# Redesigning a nanobody against acetyl-CoA synthetase

The target is acetyl-CoA synthetase from Streptomycetaceae, possibly just one domain of it: MSRSSPPPASPSGSRSASPSASASPAGCVAGHAEVTVAPGDPVERQLCIRPGTVVTLVLRPRVDDRRWTAVNTSAPAFVVVSGWRRDTDGTAHASLRSAGTRGGTARITALAKAPDVAGAARPAFTLRVSVVPYPTQG

The starting nanobody, numbered sequentially like the target: QVQLQESGGGLVQAGGSLRLSCAGSGRIDSDYSMAWFRQAPGKEREFVSSIFGDGSIKVYRDSVKGRFTIARDNAANAVYLQMNSLKPEDTAVYYCAAQKFFGPPSYWGQGTQVTVSS

Modelled complex:
């Protein structure tokens, strides 16, 4: 193992507490995340985000008779569904964002329903989103 | 032992495009997220984009969203960064990295220079 292969002088998060520069050492993502769900993918995933991160959930058309109908948040105090649309090919798009700077977890549930079958839409995919605030500078 | 090798860097005029490639040897499969970082002279290294193991999650820093696209081909053990509408501030050495889910990178490439002239 070459020790010189690791990132040169991992800056361990600069001396300034400016978190806008990158999604480096916290492991949570910042900026824009695009989450794509395709047939055969896991039906549950998780994502850790910093406040201000925009998440676009792209739900590709299903291979069964069910169609994507809605995306809900379990905790709008932490994560808001700020947009929804379905394309003519059956692809659905949902926009998610943190509601503020407070940390918390929300389950984002995408529902599907067969249009000609009685009954309620049922969960078909869940994204567990954790909002993790930037560290406080003491 | 995992090795990463970048290619595709070069000199390009502002507004132009480049496609960076990162080829992995060894076991860079769907267990790793792949990422691109960049470092300009005199600046700290910064995250550019990442793609999760199965390609289902892609992340971009704000300043490149809409201009850069990350993709991976797990059969070819490769990851790509398509860079469009390049600006002089994109000038940097670009590094490919492999990392476990939300952890620090475990492996780094040697870097490829991208220079965007005005």

Every structure and every effect on binding here is a computational prediction, not a measurement.

## Phenylalanine 52 to glycine

Q: Does changing the binder's phenylalanine 52 to glycine give a firmer predicted hold than the starting design?

A: No, a far weaker one. Phe52, in CDR2, only grazes the target's Arg45 and Leu47, yet with glycine the binder has no reliable placement. The ring may support CDR2 itself, and glycine removes that bulk while loosening the backbone. The starting design remains the current lead.

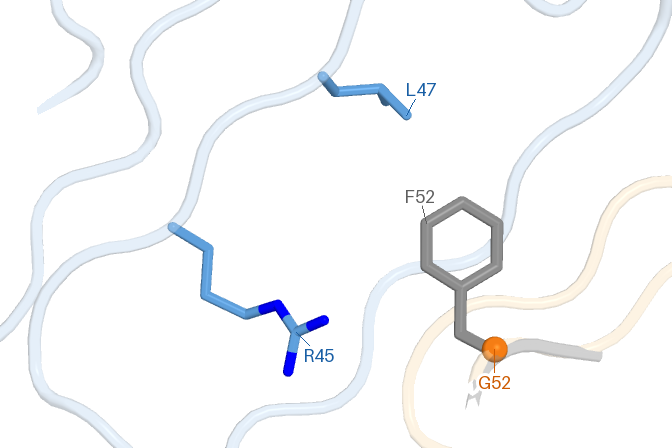
Phenylalanine 52 to glycine, laid onto the earlier pose near Arg45 and Leu47, with the old side chain gray, the new residue orange and target residues blue. In every panel, a dashed line is a polar contact in that particular model; the text counts only contacts that most of the models share.

## Isoleucine 57 to tyrosine

Q: Does isoleucine 57 to tyrosine improve predicted binding?

A: No, it is a large regression. Ile57, also in CDR2, rests against the target's Val35 and Leu47, a natural match of greasy side chains. The tyrosine variant finds no convincing pose, perhaps because a long, rigid ring cannot fit the same space.

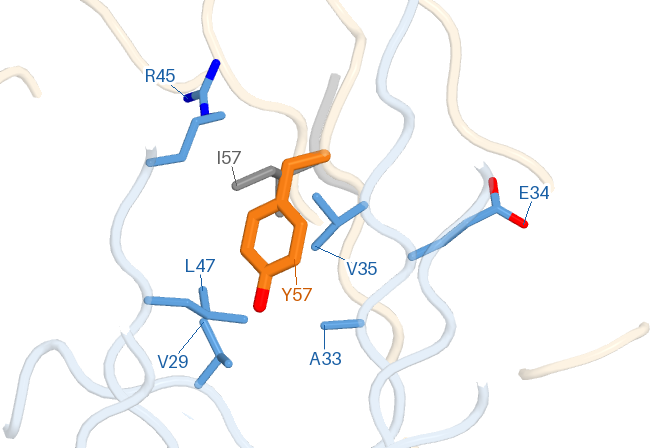
Isoleucine 57 to tyrosine, laid onto the earlier pose near the target's Val35, Arg45 and Leu47.

## Valine 59 to isoleucine

Q: Is valine 59 to isoleucine expected to damage the interface?

A: Yes, binding likely suffers badly. Val59 of CDR2 nestles against the target's Val29 and Ala33. Isoleucine adds just one carbon, but the binding arrangement becomes uncertain, which suggests a closely fitted site.

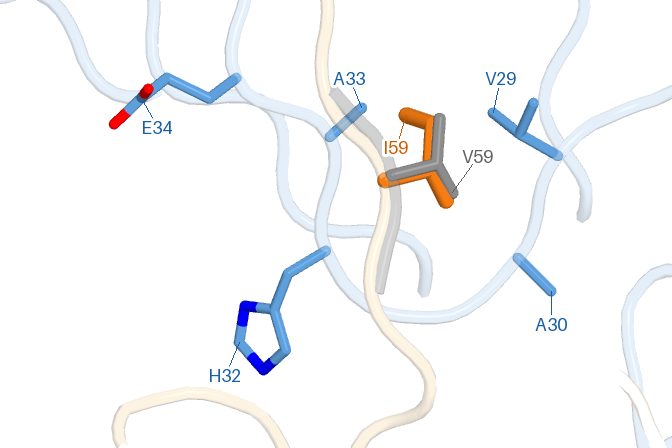
Valine 59 to isoleucine, laid onto the earlier pose near the target's Val29, His32 and Ala33.

## Phenylalanine 101 to histidine

Q: Is the target predicted to be held more firmly after phenylalanine 101 to histidine?

A: Yes, more firmly. Phe101, in CDR3, brushes the target's Gln46, while the smaller, more polar histidine has no consistent partner. The binder shifts, and its framework Trp108 loses contact with the target's Pro6. These contacts do not explain the gain. This variant becomes the current lead.

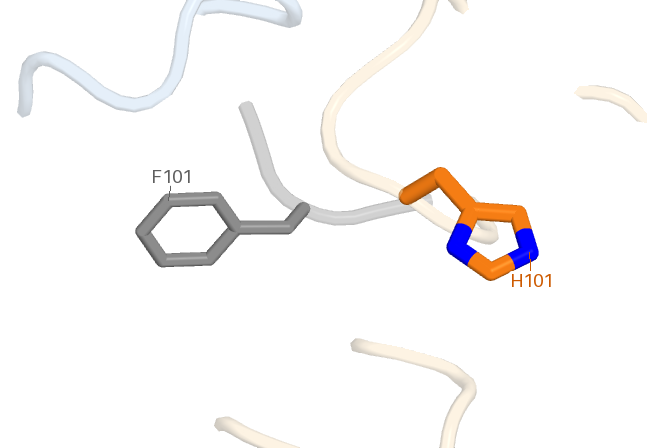
Phenylalanine 101 to histidine, with the old binder laid onto the new pose and no target residue close enough to draw.

## Valine 59 to threonine

Q: Does valine 59 to threonine represent a predicted improvement?

A: No, a steep decline, with no dependable pose. Threonine keeps valine's shape but trades a methyl for a hydroxyl, probably a poor neighbor for the target's nonpolar Val29 and Ala33. Together with the isoleucine result, this suggests that both size and hydrophobicity matter here.

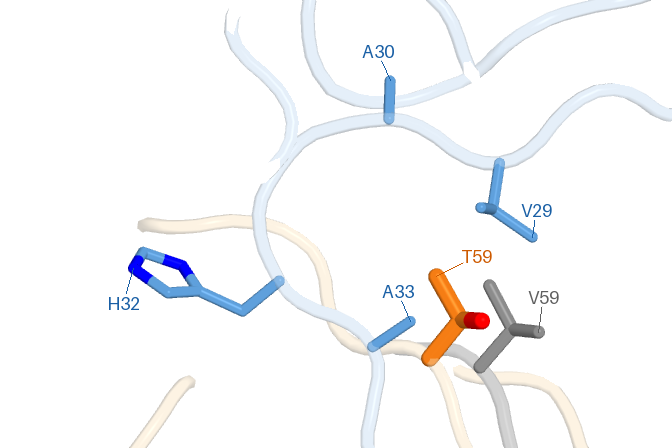
Valine 59 to threonine, near the target's Val29, Ala30, His32 and Ala33.

## Glycine 103 to valine

Q: Would glycine 103 to valine harm the modelled interface?

A: Yes, severely. Gly103 in CDR3 makes no lasting target contact, yet valine leaves the binder without a clear position. No lost contact accounts for this. Glycine can adopt backbone angles that valine resists, and the loop may need that freedom.

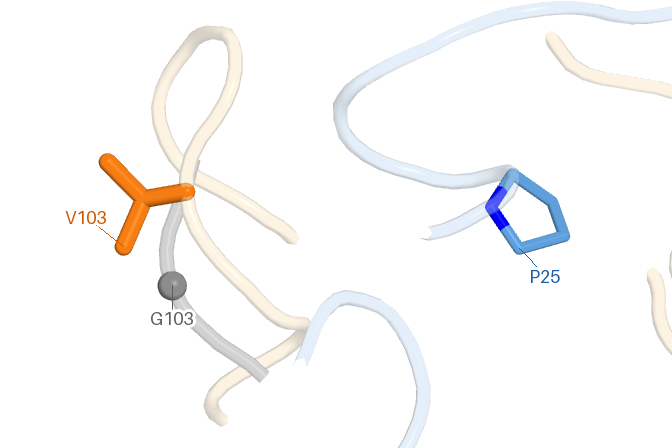
Glycine 103 to valine, near the target's Pro25.

## Serine 56 to aspartate

Q: Does serine 56 to aspartate give a tighter predicted complex than the current lead?

A: No, a much looser one. Ser56 in CDR2 makes a backbone-to-backbone hydrogen bond with the target's Thr36 and another hydrogen bond to Arg45. Aspartate might seem a good partner for arginine, but no trustworthy pose emerges. The binder's Asp54 already pairs with Arg45, so a second negative charge may be one too many.

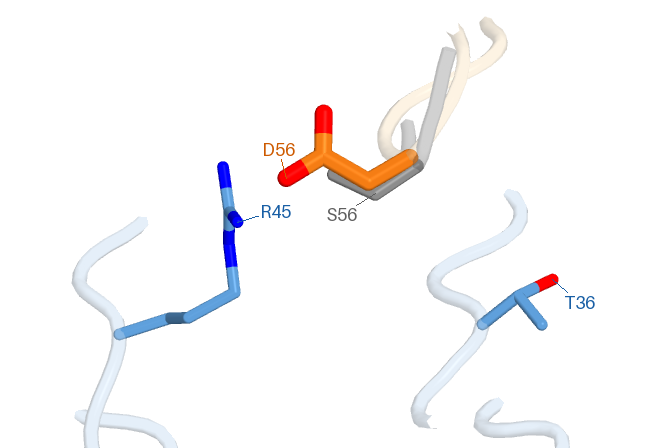
Serine 56 to aspartate, laid onto the earlier pose near the target's Thr36 and Arg45.

## Phenylalanine 102 to asparagine and serine 106 to arginine

Q: Do phenylalanine 102 to asparagine and serine 106 to arginine together improve predicted binding?

A: Yes, they are an improvement. Both sit in CDR3. Phe102 lies against the target's Gly27, whereas Asn102 lightly touches Ser24, Pro25 and Ala26 in a shifted pose. Position 106 has no stable contact before or after. A small polar residue may suit that target loop, but neither replacement can be credited alone. Both join His101 in the current lead.

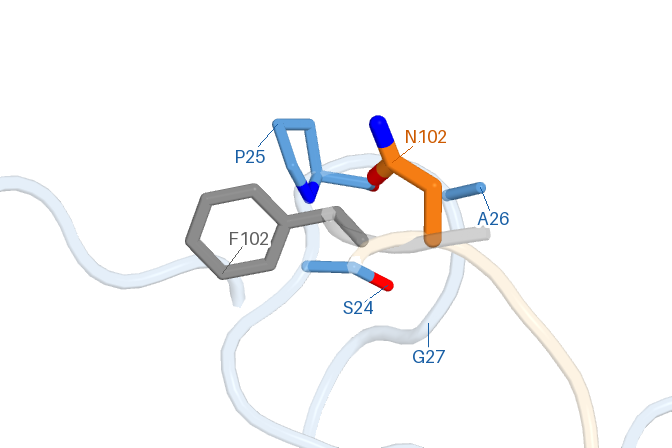
Phenylalanine 102 to asparagine, near the target's Ser24, Pro25, Ala26 and Gly27.

## Aspartate 54 to proline and asparagine 102 to histidine

Q: Are aspartate 54 to proline and asparagine 102 to histidine expected to hurt the interface?

A: Yes, binding likely suffers greatly, and the complex has no well-defined arrangement. Proline cannot make the salt bridge from CDR2's Asp54 to the target's Arg45, and it constrains the backbone. That seems a bigger disturbance than altering Asn102's light touch on Ser24 through Ala26, though the two effects cannot be separated.

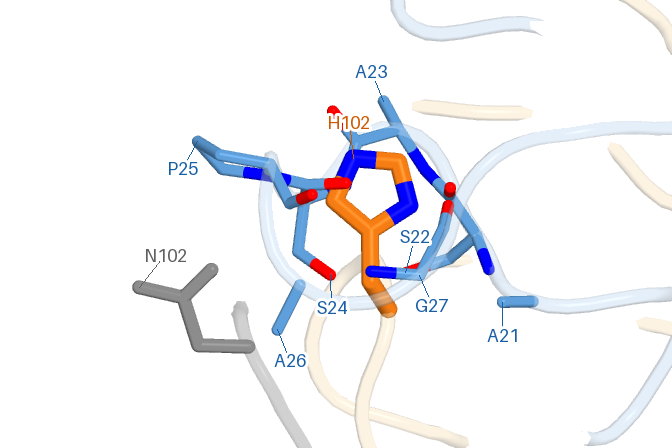
Asparagine 102 to histidine, laid onto the earlier pose beside the target's Ala21 through Gly27.

## Glycine 53 to leucine

Q: Does glycine 53 to leucine strengthen the predicted grip on the target?

A: No, it weakens it. Neither residue at this CDR2 position keeps a contact with the target, but the pose moves. The cause is unclear, though leucine may reshape the loop between the binder's Phe52 and Asp54.

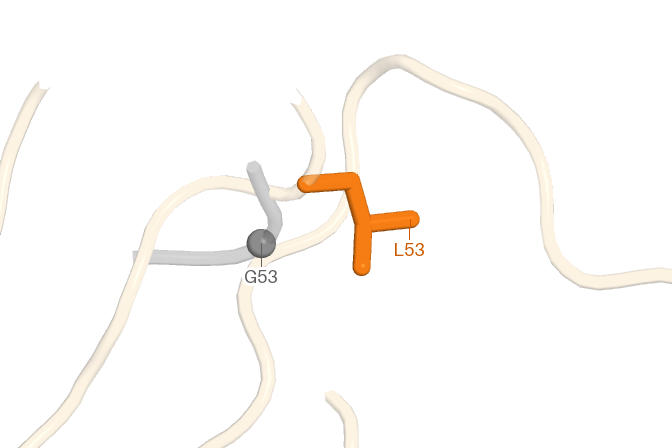
Glycine 53 to leucine, with no target residue close enough to draw.

## Lysine 58 to tyrosine

Q: Is the lysine 58 to tyrosine variant a step up in predicted binding?

A: No, a long step down. Lys58 in CDR2 shares a backbone hydrogen bond with the target's Glu34. Tyrosine could in principle keep it, yet the variant has no credible pose. The side chain apparently matters too, perhaps through its flexibility or its positive charge near the glutamate.

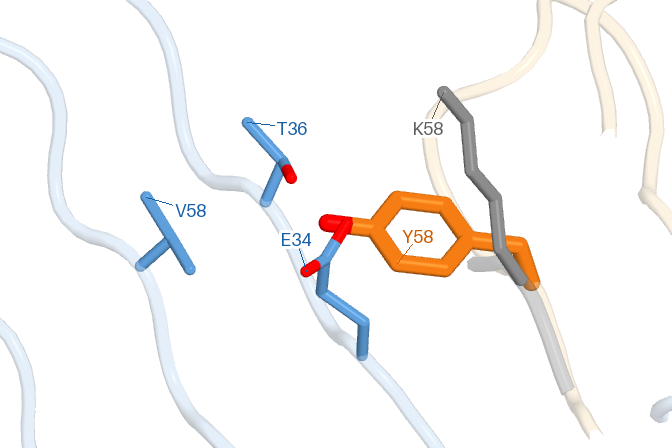
Lysine 58 to tyrosine, laid onto the earlier pose near the target's Glu34, Thr36 and Val58.

## Aspartate 54 to histidine

Q: Would aspartate 54 to histidine damage the computed interface?

A: Yes, binding likely suffers. The salt bridge to the target's Arg45 disappears, and histidine finds no regular partner. The pose shifts and the binder's Phe52 settles against the target's Leu47, but that apparently does not make up for the lost charge pair.

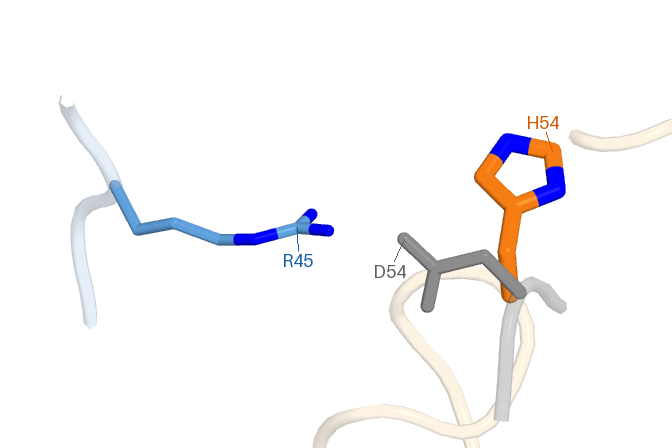
Aspartate 54 to histidine, near the target's Arg45.

## Serine 56 to asparagine

Q: Does serine 56 to asparagine leave the target more firmly bound in the prediction?

A: Yes, more firmly. The backbone bond to the target's Thr36 stays, while the other hydrogen bond moves from Arg45 to Asp41. As the pose adjusts, the binder's Phe52 gains packing against the target's Leu47. Asparagine's amide can donate a hydrogen bond to an acid, whereas the similarly sized aspartate would repel one, which may explain their opposite outcomes. Asn56 is carried into the current lead.

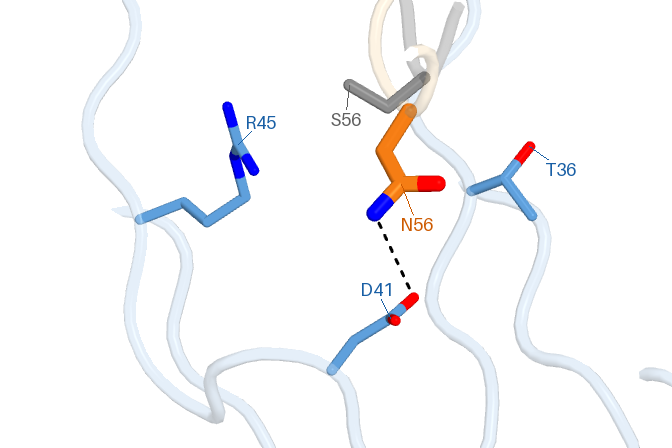
Serine 56 to asparagine, near the target's Thr36, Asp41 and Arg45.

## Isoleucine 57 to valine and glutamine 99 to methionine

Q: Do isoleucine 57 to valine and glutamine 99 to methionine improve predicted binding?

A: No, it comes out about the same. Ile57 now contacts the target's Val35, Arg45 and Leu47, and the shorter valine keeps the first two in a shifted pose. In CDR3, methionine loses Gln99's faint contact with the target's Ser24. Both replacements may be tolerated, or their effects may cancel. The current lead keeps Ile57 and Gln99.

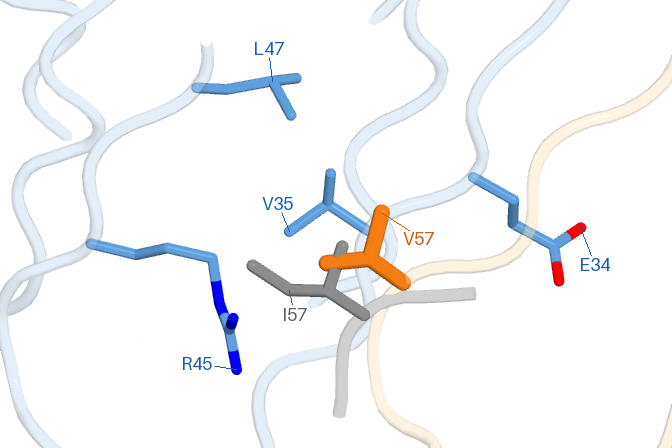
Isoleucine 57 to valine, near the target's Val35, Arg45 and Leu47.

## Asparagine 56 to threonine and asparagine 102 to aspartate

Q: Do asparagine 56 to threonine and asparagine 102 to aspartate harm the predicted interface?

A: Yes, considerably. In a shifted pose, Thr56 keeps the backbone bond to the target's Thr36 but trades Asp41 for Arg45, serine's old partner. Asp102 skims the target's Pro25 and Ala26, where Asn102 skims only Ala26. The lost bond to Asp41, the new negative charge or both could be responsible.

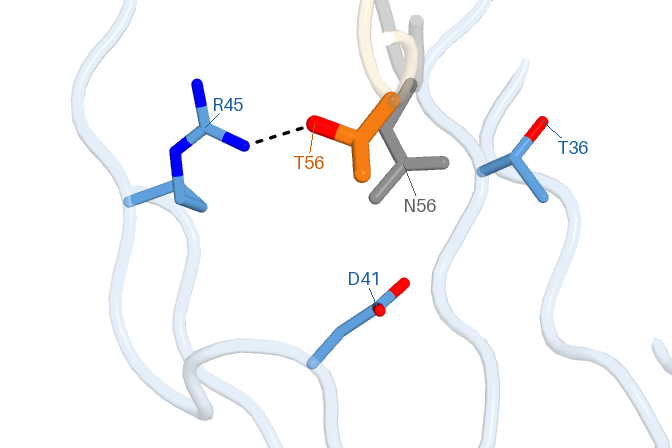
Asparagine 56 to threonine, near the target's Thr36, Asp41 and Arg45.

## Isoleucine 57 to phenylalanine

Q: Is binding expected to be firmer with isoleucine 57 to phenylalanine?

A: No, far weaker. The fit against the target's Val35, Arg45 and Leu47 gives way to an unresolved pose. Phenylalanine fares as tyrosine did despite lacking the hydroxyl, so the ring's size and shape are the likely problem.

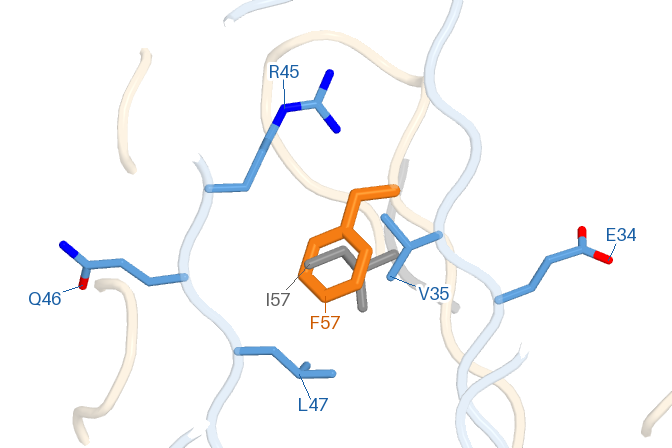
Isoleucine 57 to phenylalanine, near the target's Val35, Arg45 and Leu47.

## Asparagine 102 to tryptophan

Q: Does asparagine 102 to tryptophan represent a gain in predicted binding?

A: No, a regression. Asn102 just reaches the target's Ala26, while tryptophan leans on Pro25 and the binder shifts. Aromatic rings often pair well with proline, but making room for this one may compromise the fit elsewhere. The current lead stays unchanged.

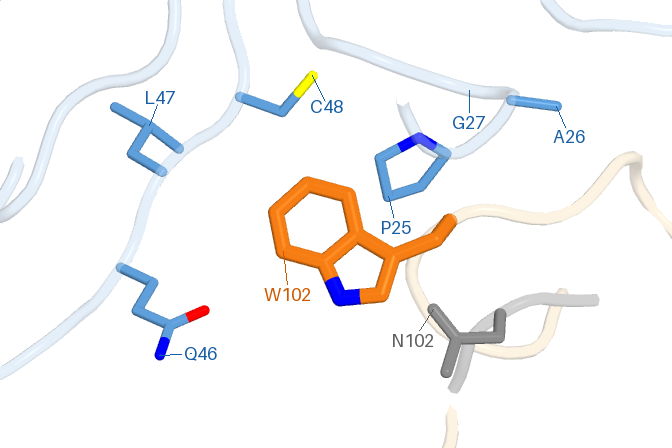
Asparagine 102 to tryptophan, near the target's Pro25, Ala26, Gly27 and Leu47.

## The final design

The best design combines serine 56 to asparagine, phenylalanine 101 to histidine, phenylalanine 102 to asparagine and serine 106 to arginine. It is predicted to bind far better than the starting nanobody, with a confidently modelled interface.

Its sequence: QVQLQESGGGLVQAGGSLRLSCAGSGRIDSDYSMAWFRQAPGKEREFVSSIFGDGNIKVYRDSVKGRFTIARDNAANAVYLQMNSLKPEDTAVYYCAAQKHNGPPRYWGQGTQVTVSS

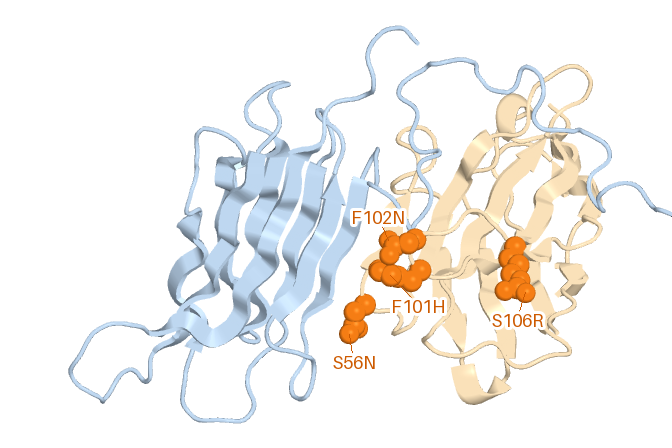
The whole final complex, with the target pale blue, the binder pale orange and the side chains that differ from the start as orange spheres.

## What this target wants from a binder

The predictions favor a binder whose CDR2 and adjoining framework run alongside a target strand. The binder's Asn56, Lys58 and Tyr60 make backbone hydrogen bonds with the target's Thr36, Glu34 and His32, respectively. Framework residues add support: Lys65 rests on the target's His32 and forms a salt bridge with Glu34, while Glu44 and Phe47 meet the target's Ser14 and Ser22.

Along this stretch, the favored side chains are an aspartate at 54 for the target's Arg45, a neutral amide at 56 for Asp41, and lysine over tyrosine at 58. The hydrophobic positions are selective: Phe52 against the target's Val29 and Leu47, a branched aliphatic residue at 57 against Val35, and valine at 59 against Val29 and Ala33. CDR3 makes little direct contact, and the preferred version carries His101 with the Asn102 and Arg106 pair.

The predictions argue against stripping the ring from 52, placing aspartate at 56, putting aromatics at 57, enlarging 59 or making it polar, and adding tryptophan at 102. They also favor keeping Gly53 and Gly103, which appear to matter even without a steady contact with the target.